# Designing a minibinder against a lamprey Alba-like domain protein

The target is the DNA/RNA-binding protein Alba-like domain-containing protein from Petromyzon marinus.

Target sequence: MEFYERTRVEQLPTGLPFPWLPPDVPVVHVAEGSQERSVVTRVLRLLSDGDARHVLLSGAGRAGGRAVSCSDAVLRRAPGAPLRRAASAGTRVTAETWEPRARGCGLDTLVVRRSAHTLTVLLTKTRLNFIPCTHQGPCQPTPLANSPTHPVYLCPLRRSTRE

Starting minibinder: SNSGKEEIEVYIFIGKGDGYNPEVLYLLFKVALLELAESSKEMPKLMDLLEEFSEELAKAKSEEAMKKVLEKYVKKAEKILNQ

Structure prediction before any mutation:
Amino acid sequence: MEFYERTRVEQLPTGLPFPWLPPDVPVVHVAEGSQERSVVTRVLRLLSDGDARHVLLSGAGRAGGRAVSCSDAVLRRAPGAPLRRAASAGTRVTAETWEPRARGCGLDTLVVRRSAHTLTVLLTKTRLNFIPCTHQGPCQPTPLANSPTHPVYLCPLRRSTRE
Amino acid sequence: SNSGKEEIEVYIFIGKGDGYNPEVLYLLFKVALLELAESSKEMPKLMDLLEEFSEELAKAKSEEAMKKVLEKYVKKAEKILNQ
């Protein structure tokens, strides 16, 4: 990239990690360098002061593990009603526009698409009857059997409680 | 009572088209176990299981192999969780 300069970065649209949630659910973005205490404080404020019923923690690449750790810390510190947790994995695609640094050098504008896996952790006050853990947002088969859509592989993990 | 069961289910959904990422699959399984765990007695066994799962995922060479590893470890996890 010595002869190029990145002039534009666009995040392409992706599916929703939990499409059954309201569209205005707050999202806390977690970077690899985010401080756990800062993330936890922000999430707790949204749940208590902001009266949110749901909060999403979103981390790309290596930040996915940090999102899980932060969610664990929130659960340990949250007062009051118990929270439920779910996770969704997806792919974030960005388009980077690279333009030549020197005019008239014969080089063309480049558009590079980069993809990264993402992990989104849901914390919710709502009791969940199931916990979806998905790879790349809901990728559901269509009712039309001859569609080229991808089948969704379901692997249920169950716990019985007797109370 | 309904057979003495209230079940919490985790559904692991794997979409075709992006290839498997073992780190993501590990994290999804870890979240599922943490949400279903109810006691400190289970936690050491579940952490050992997660380590084994990570090792087996590293050996898997295809999407189908990773699905089989996941299915194997889900069954093992259910035994621990429902003792």

Every structure and binding outcome described here is a computational prediction rather than a measurement.

## The helices and the extended segment

Our model suggests that E71F+V74W greatly hinders recognition of the target. In the starting design, binder Glu71 hydrogen-bonds to target Tyr153, and binder Val74 rests against target Cys155 and Leu157. The mutant cannot be placed reliably, perhaps because the aromatic rings remove that bond and crowd the surface. The start remains the working design, the base for each mutant until one improves on it.

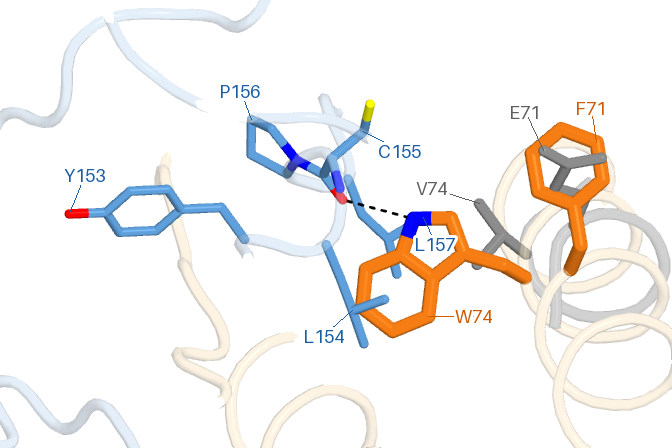
E71F+V74W near target Tyr153, Cys155 and Leu157, with old side chains gray, new ones orange and target residues blue. These views use one predicted model apiece and draw its polar contacts as dashes; only those that persist from model to model count as bonds in the text.

The predicted effect of L28I+N82S on binding is detrimental. Binder Leu28 lies against target Ala87, Ala89, Leu119, Cys133 and His135, while binder Asn82 hydrogen-bonds to the backbone of target Arg158 and Ser160. No dependable binding mode emerges. Isoleucine's branching may suit the helix poorly, or serine may be too short to reach.

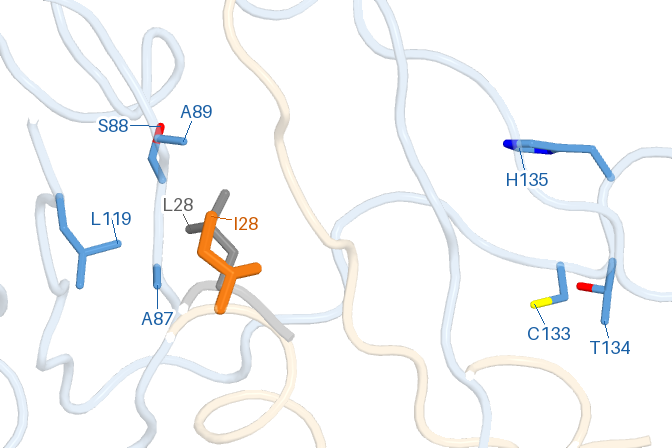
L28I near target Ala87, Ala89 and Leu119.

Mutant Y11R+L70V shows diminished target binding in the model. Binder Tyr11 covers target Phe130, Leu154 and Pro156, and binder Leu70 touches target Cys155. The mutant's placement is uncertain. A charge beside a nonpolar patch and a shortened hydrophobic side chain are both plausible costs.

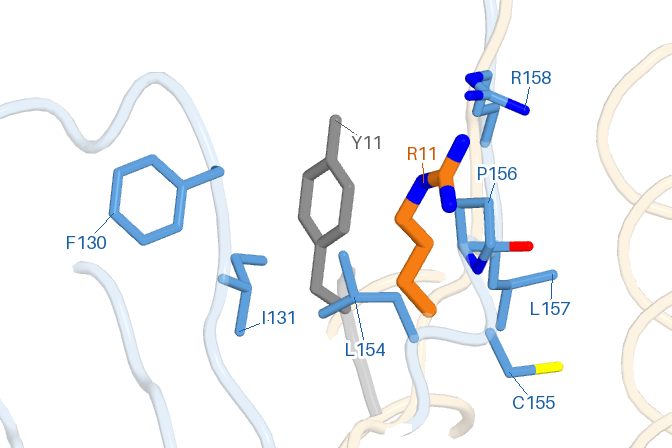
Y11R, laid onto the earlier pose, near target Phe130, Leu154 and Pro156.

I14Y+V31L is worth a look, because it is predicted to impair binding. Binder Ile14 pairs with the backbone of target Tyr153 and leans on that residue, while binder Val31 sits against target Val68, Arg85 and Ala87. Both replacements are larger and may not fit, though the pose is too doubtful to tell.

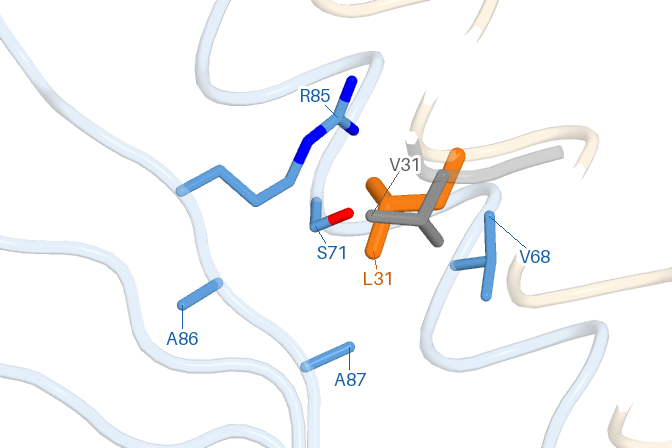
V31L near target Val68, Arg85 and Ala87.

Looking at F13K+N82S, the computed binding verdict is unfavorable. Binder Phe13 contacts target Thr134, Val152 and Leu154, and pairs with the backbone of target Cys133 and His135. Lysine would bring a charge into largely nonpolar surroundings. However, the mutant has no trustworthy pose, and the change at binder Asn82 could also contribute.

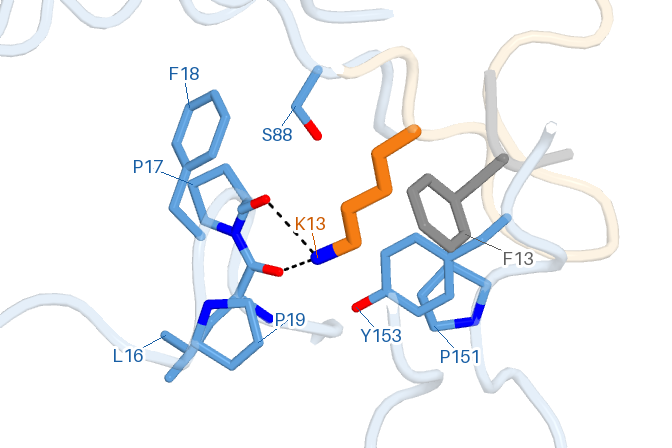
F13K near target Phe18, Pro151 and Tyr153.

## The binder strand and the neighboring helix

In silico, the I12M variant's affinity improves greatly over the working design, which it replaces. Binder Met12 keeps the backbone hydrogen bond that Ile12 makes with target Cys155 and adds packing against that residue. Nearby, binder Phe13 gains a backbone bond to target Ala87 and contact with target Phe130, and binder Lys16 pairs with target Pro151. Some contacts go, including the hydrogen bond from binder Asn21 to target His117. The flexible, unbranched methionine may let the whole strand settle more closely.

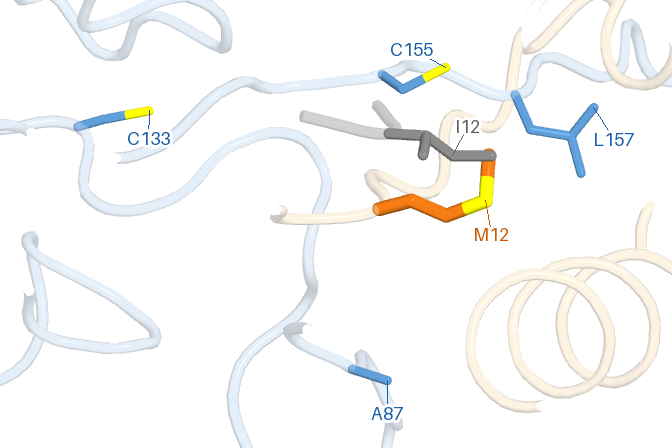
I12M near target Ala87, Cys133, Cys155 and Leu157.

Our model suggests that L27S+L36R strongly hinders recognition. Binder Leu27 nestles against target Gly64, Gly65, Val68 and Leu119, and binder Leu36 meets target Leu157. The mutant finds no convincing position. Both substitutions replace a hydrophobic contact with a polar side chain, and arginine may also be repelled by target Arg159.

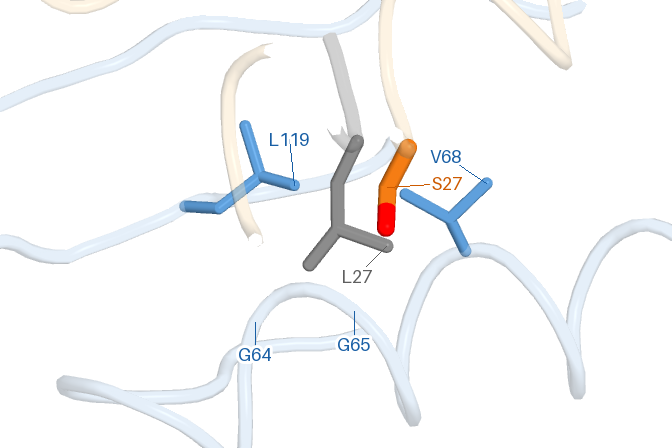
L27S near target Gly64, Gly65, Val68 and Leu119.

The predicted effect of G15Q+D18E on binding is favorable, and this mutant becomes the working design. Binder Gln15 preserves glycine's backbone pairing with target Ala89, adds contact with target Gly15 and Gly90, and hydrogen-bonds to the backbone of target Gly15. Binder Asp18 only touches target Thr91 in the preceding design, whereas the longer Glu18 also hydrogen-bonds to it. Either added polar contact could explain the gain.

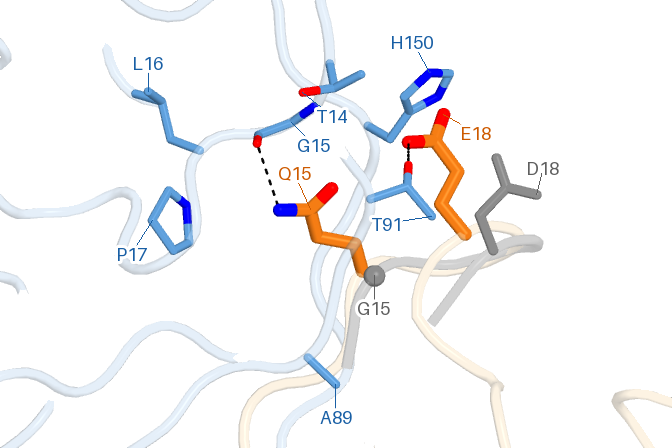
G15Q+D18E near target Gly15, Ala89 and Thr91.

Mutant Q15F has sharply diminished target binding in the model. The binder's new ring touches target Leu16, Pro17, Ala89, Gly90 and Pro151, but the hydrogen bonds to target Gly15 and Ala89 disappear. Binder Met12 also loses its pairing with target Cys155, although binder Ile14 gains one with target Val152. The bulky ring probably disturbs a strand alignment that both glycine and glutamine allow.

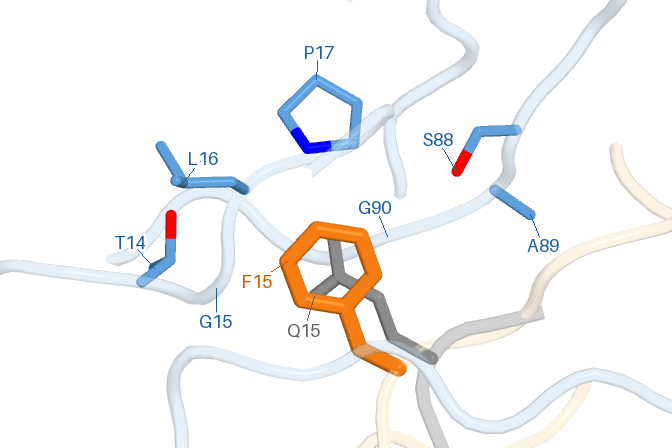
Q15F near target Gly15, Pro17, Ala89 and Gly90.

## Contacts with target Arg85 and the target's C-terminal stretch

Y20K+E35G is worth a look, because it is expected to impair binding severely. Binder Tyr20 only grazes target His117 and Tyr153, and Lys20 makes no lasting contact. Binder Glu35 forms a salt bridge with target Arg85, which Gly35 replaces with a backbone hydrogen bond. Losing the charge pair and putting glycine in a helix are likely costs, but the substitutions are not tested separately.

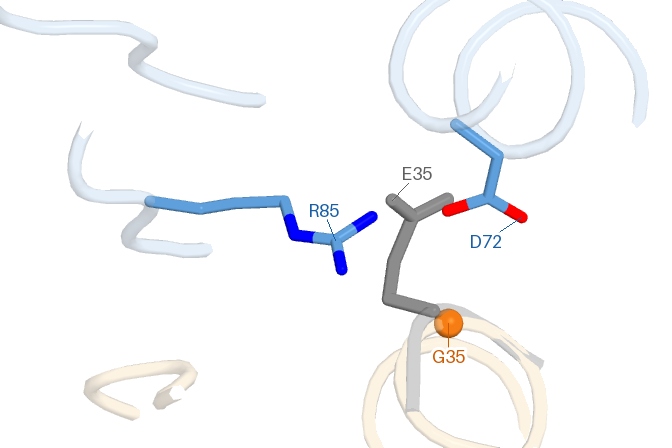
E35G near target Asp72 and Arg85, with the old binder laid onto the new pose.

Looking at E6G+L70S, the computed verdict is strongly unfavorable. Binder Glu6 holds target Thr161 through backbone hydrogen bonds, and binder Leu70 contacts target Cys155. The mutant's pose is unresolved. Glycine could keep those bonds but may loosen the loop, while serine gives up nonpolar surface.

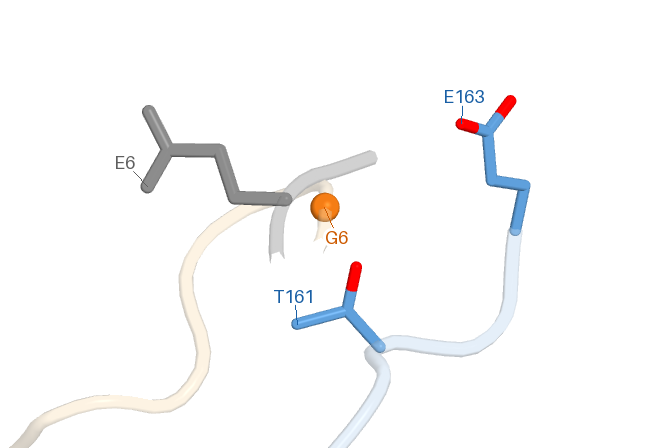
E6G near target Thr161 and Glu163.

In silico, the L28A+E78P variant's affinity improves over the working design, and both substitutions are carried forward. Binder Leu28 presses against target Ala87, Ser88 and Leu119, whereas Ala28 only brushes that area. Binder Glu78 contacts target Leu157 and hydrogen-bonds to the backbone of target Arg158, while Pro78 lies against target Cys155 and Pro156.

The pose also shifts. Binder Glu6 and Ile8 release target Thr161 and Arg159, and Ile8 instead pairs with target Phe130 and touches target Pro132. The gain may come from this rearrangement, and neither substitution can be credited alone.

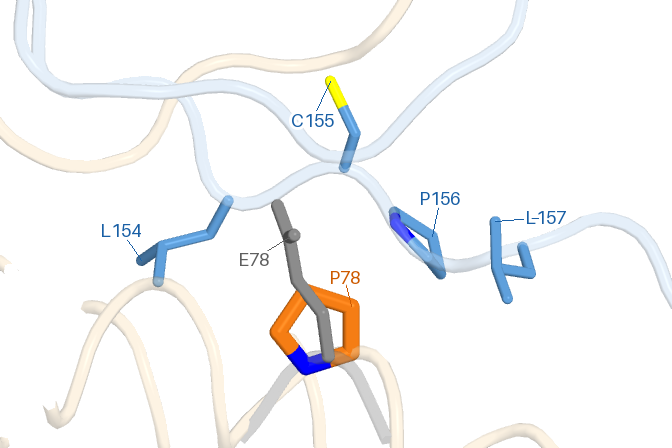
E78P near target Cys155, Pro156 and Leu157, with the old binder laid onto the new pose.

Our model suggests that E35I+V74A greatly hinders recognition. Binder Glu35 still forms its salt bridge with target Arg85, and binder Val74 now rests on target Val152 and Leu154. Isoleucine cannot pair with the charge, and alanine covers less of the hydrophobic patch. Either loss might explain why no reliable complex emerges.

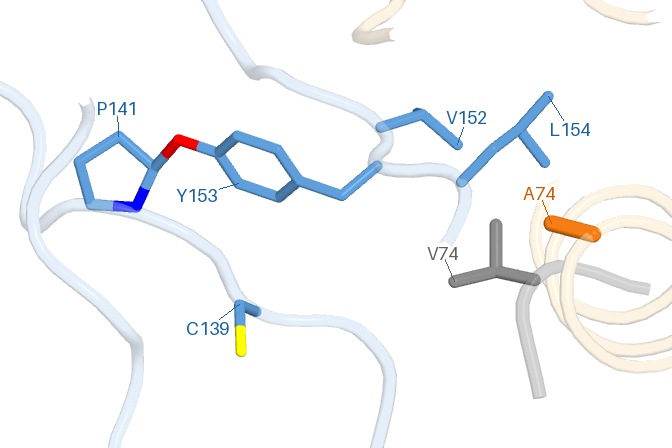
V74A near target Val152, Tyr153 and Leu154.

The predicted effect of M12I+A28L, which restores two starting residues, is detrimental. Binder Met12 now pairs with and touches target Val152, whereas Ile12 pairs with target Leu154. Binder Leu28 regains its contacts with target Ala87, Ser88 and Leu119, and the binder's N-terminal loop returns to target Arg159 and Thr161. Binder Pro78 is still present, so it seems insufficient to hold the newer arrangement without Met12, Ala28 or both.

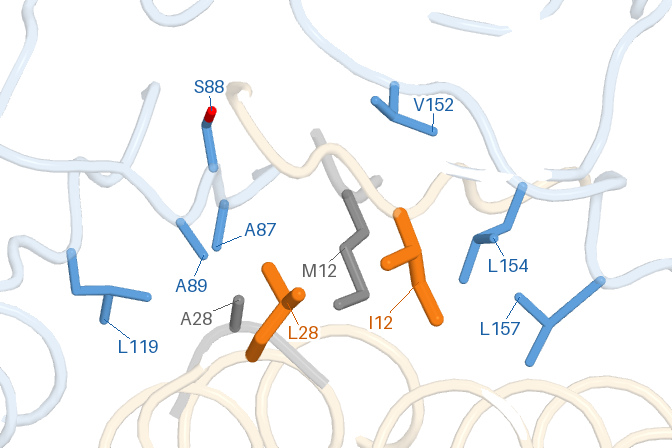
M12I+A28L near target Ala87, Leu119, Val152 and Leu154.

## The surface around target Ala89 and Leu119

Mutant I8L+Q15M shows greatly diminished binding in the model. Binder Ile8 fits against target Pro132, Tyr153 and Cys155. Binder Gln15 pairs with target Ala89 and, in this pose, hydrogen-bonds to the backbone of target Thr91. Methionine lacks glutamine's amide and leucine changes the packing shape, but with the mutant's position uncertain, the cause stays open.

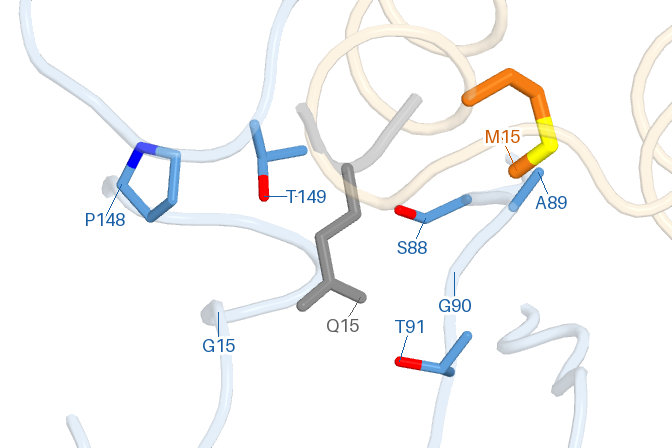
Q15M, laid onto the earlier pose, near target Ala89, Gly90 and Thr91.

F13N is worth a look, because it is predicted to impair binding drastically. Binder Phe13 is now surrounded by target Phe18, Trp20, Ala86, Ser88, Phe130, Thr149, His150 and Pro151, with backbone bonds to target Ala87 and Ala89. Asn13 makes only glancing contacts, the pose moves, and binder Ile8 loses its pairing with target Phe130. This single substitution suggests that the ring anchors the strand in an aromatic pocket that a small polar side chain cannot fill.

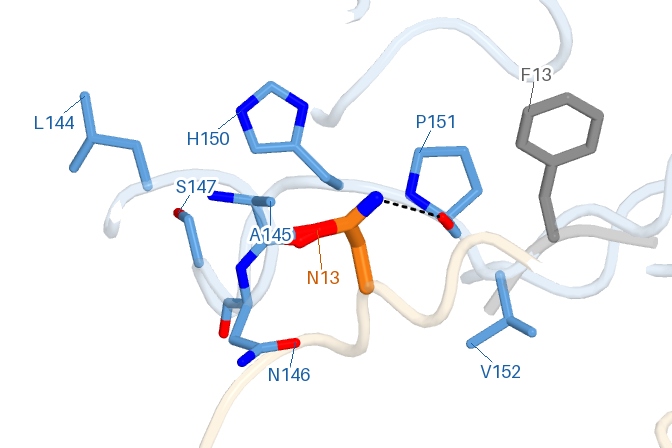
F13N near target His150, Pro151 and Val152, with the old binder laid onto the new pose.

Looking at N21K+K75M, the computed binding verdict is about neutral, and the working design stays unchanged. Binder Lys21 touches target His117 just as Asn21 does, and binder position 75 makes no persistent target contact as either lysine or methionine. Both positions appear to tolerate these changes.

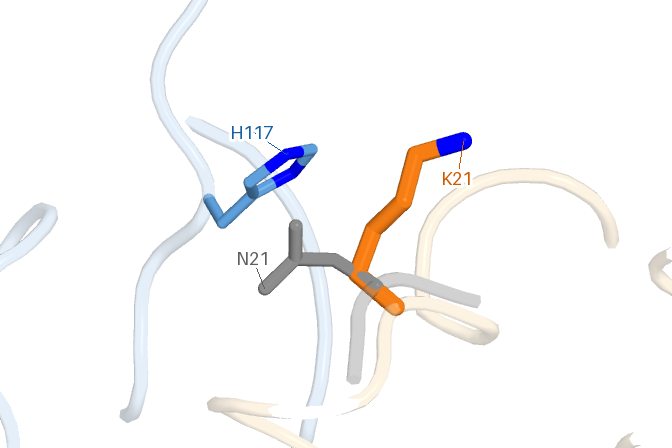
N21K beside target His117.

In silico, the L27I variant's affinity declines steeply relative to the working design. Binder Leu27 still sits against target Gly64, Gly65, Val68 and Leu119, but the isoleucine mutant cannot be positioned with confidence. Since the two side chains are similar in size and hydrophobicity, shape probably matters here. Branching next to the backbone may spoil the fit or strain the binder's helix.

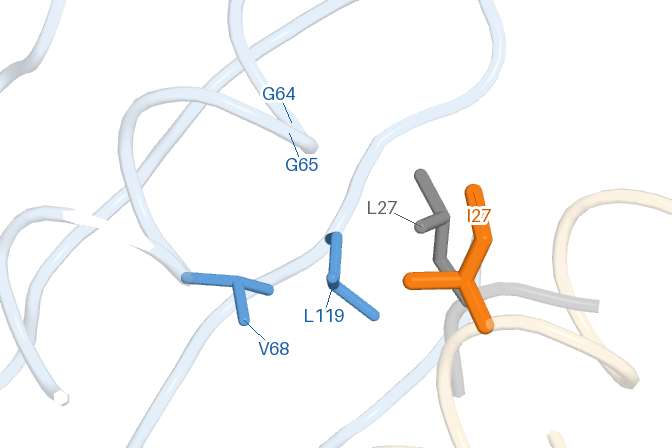
L27I near target Gly64, Gly65, Val68 and Leu119.

## What the target wants from a binder

The best design carries I12M+G15Q+D18E+L28A+E78P. It is predicted to bind far better than the start, with a confidently modelled interface.

Final minibinder: SNSGKEEIEVYMFIQKGEGYNPEVLYLAFKVALLELAESSKEMPKLMDLLEEFSEELAKAKSEEAMKKVLEKYVKKAPKILNQ

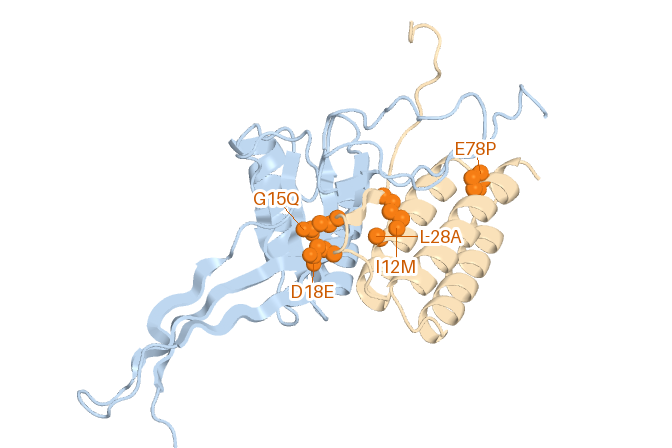
The final complex, with the target pale blue, the binder pale orange and side chains that differ from the start as orange spheres.

The predictions favor an extended binder segment whose backbone pairs with target Ala87 and Ala89 on one side and target Pro148, His150 and Val152 on the other. Along this segment, they favor flexible methionine at binder position 12 and phenylalanine at 13, filling the pocket lined by target Phe18, Trp20 and Phe130. Polar Gln15 and Glu18, introduced together, hydrogen-bond to target Thr91.

On the binder's helices, the clearest predicted preference is for leucine at 27, against the target's Gly64, Gly65 and Val68. Evidence from paired substitutions also supports an acidic residue at 35 facing target Arg85, and moderately sized hydrophobic residues at 8, 31, 36 and 74. Small Ala28 and Pro78 are favored as a pair, while positions 21 and 75 show some freedom.

The models argue most directly against a small polar residue at binder position 13, an aromatic ring at 15 and isoleucine at 27. With less certainty, they discourage putting charges on hydrophobic patches or removing the salt bridge to target Arg85. Extra side-chain contact does not appear to help when it costs the strand its backbone pairing.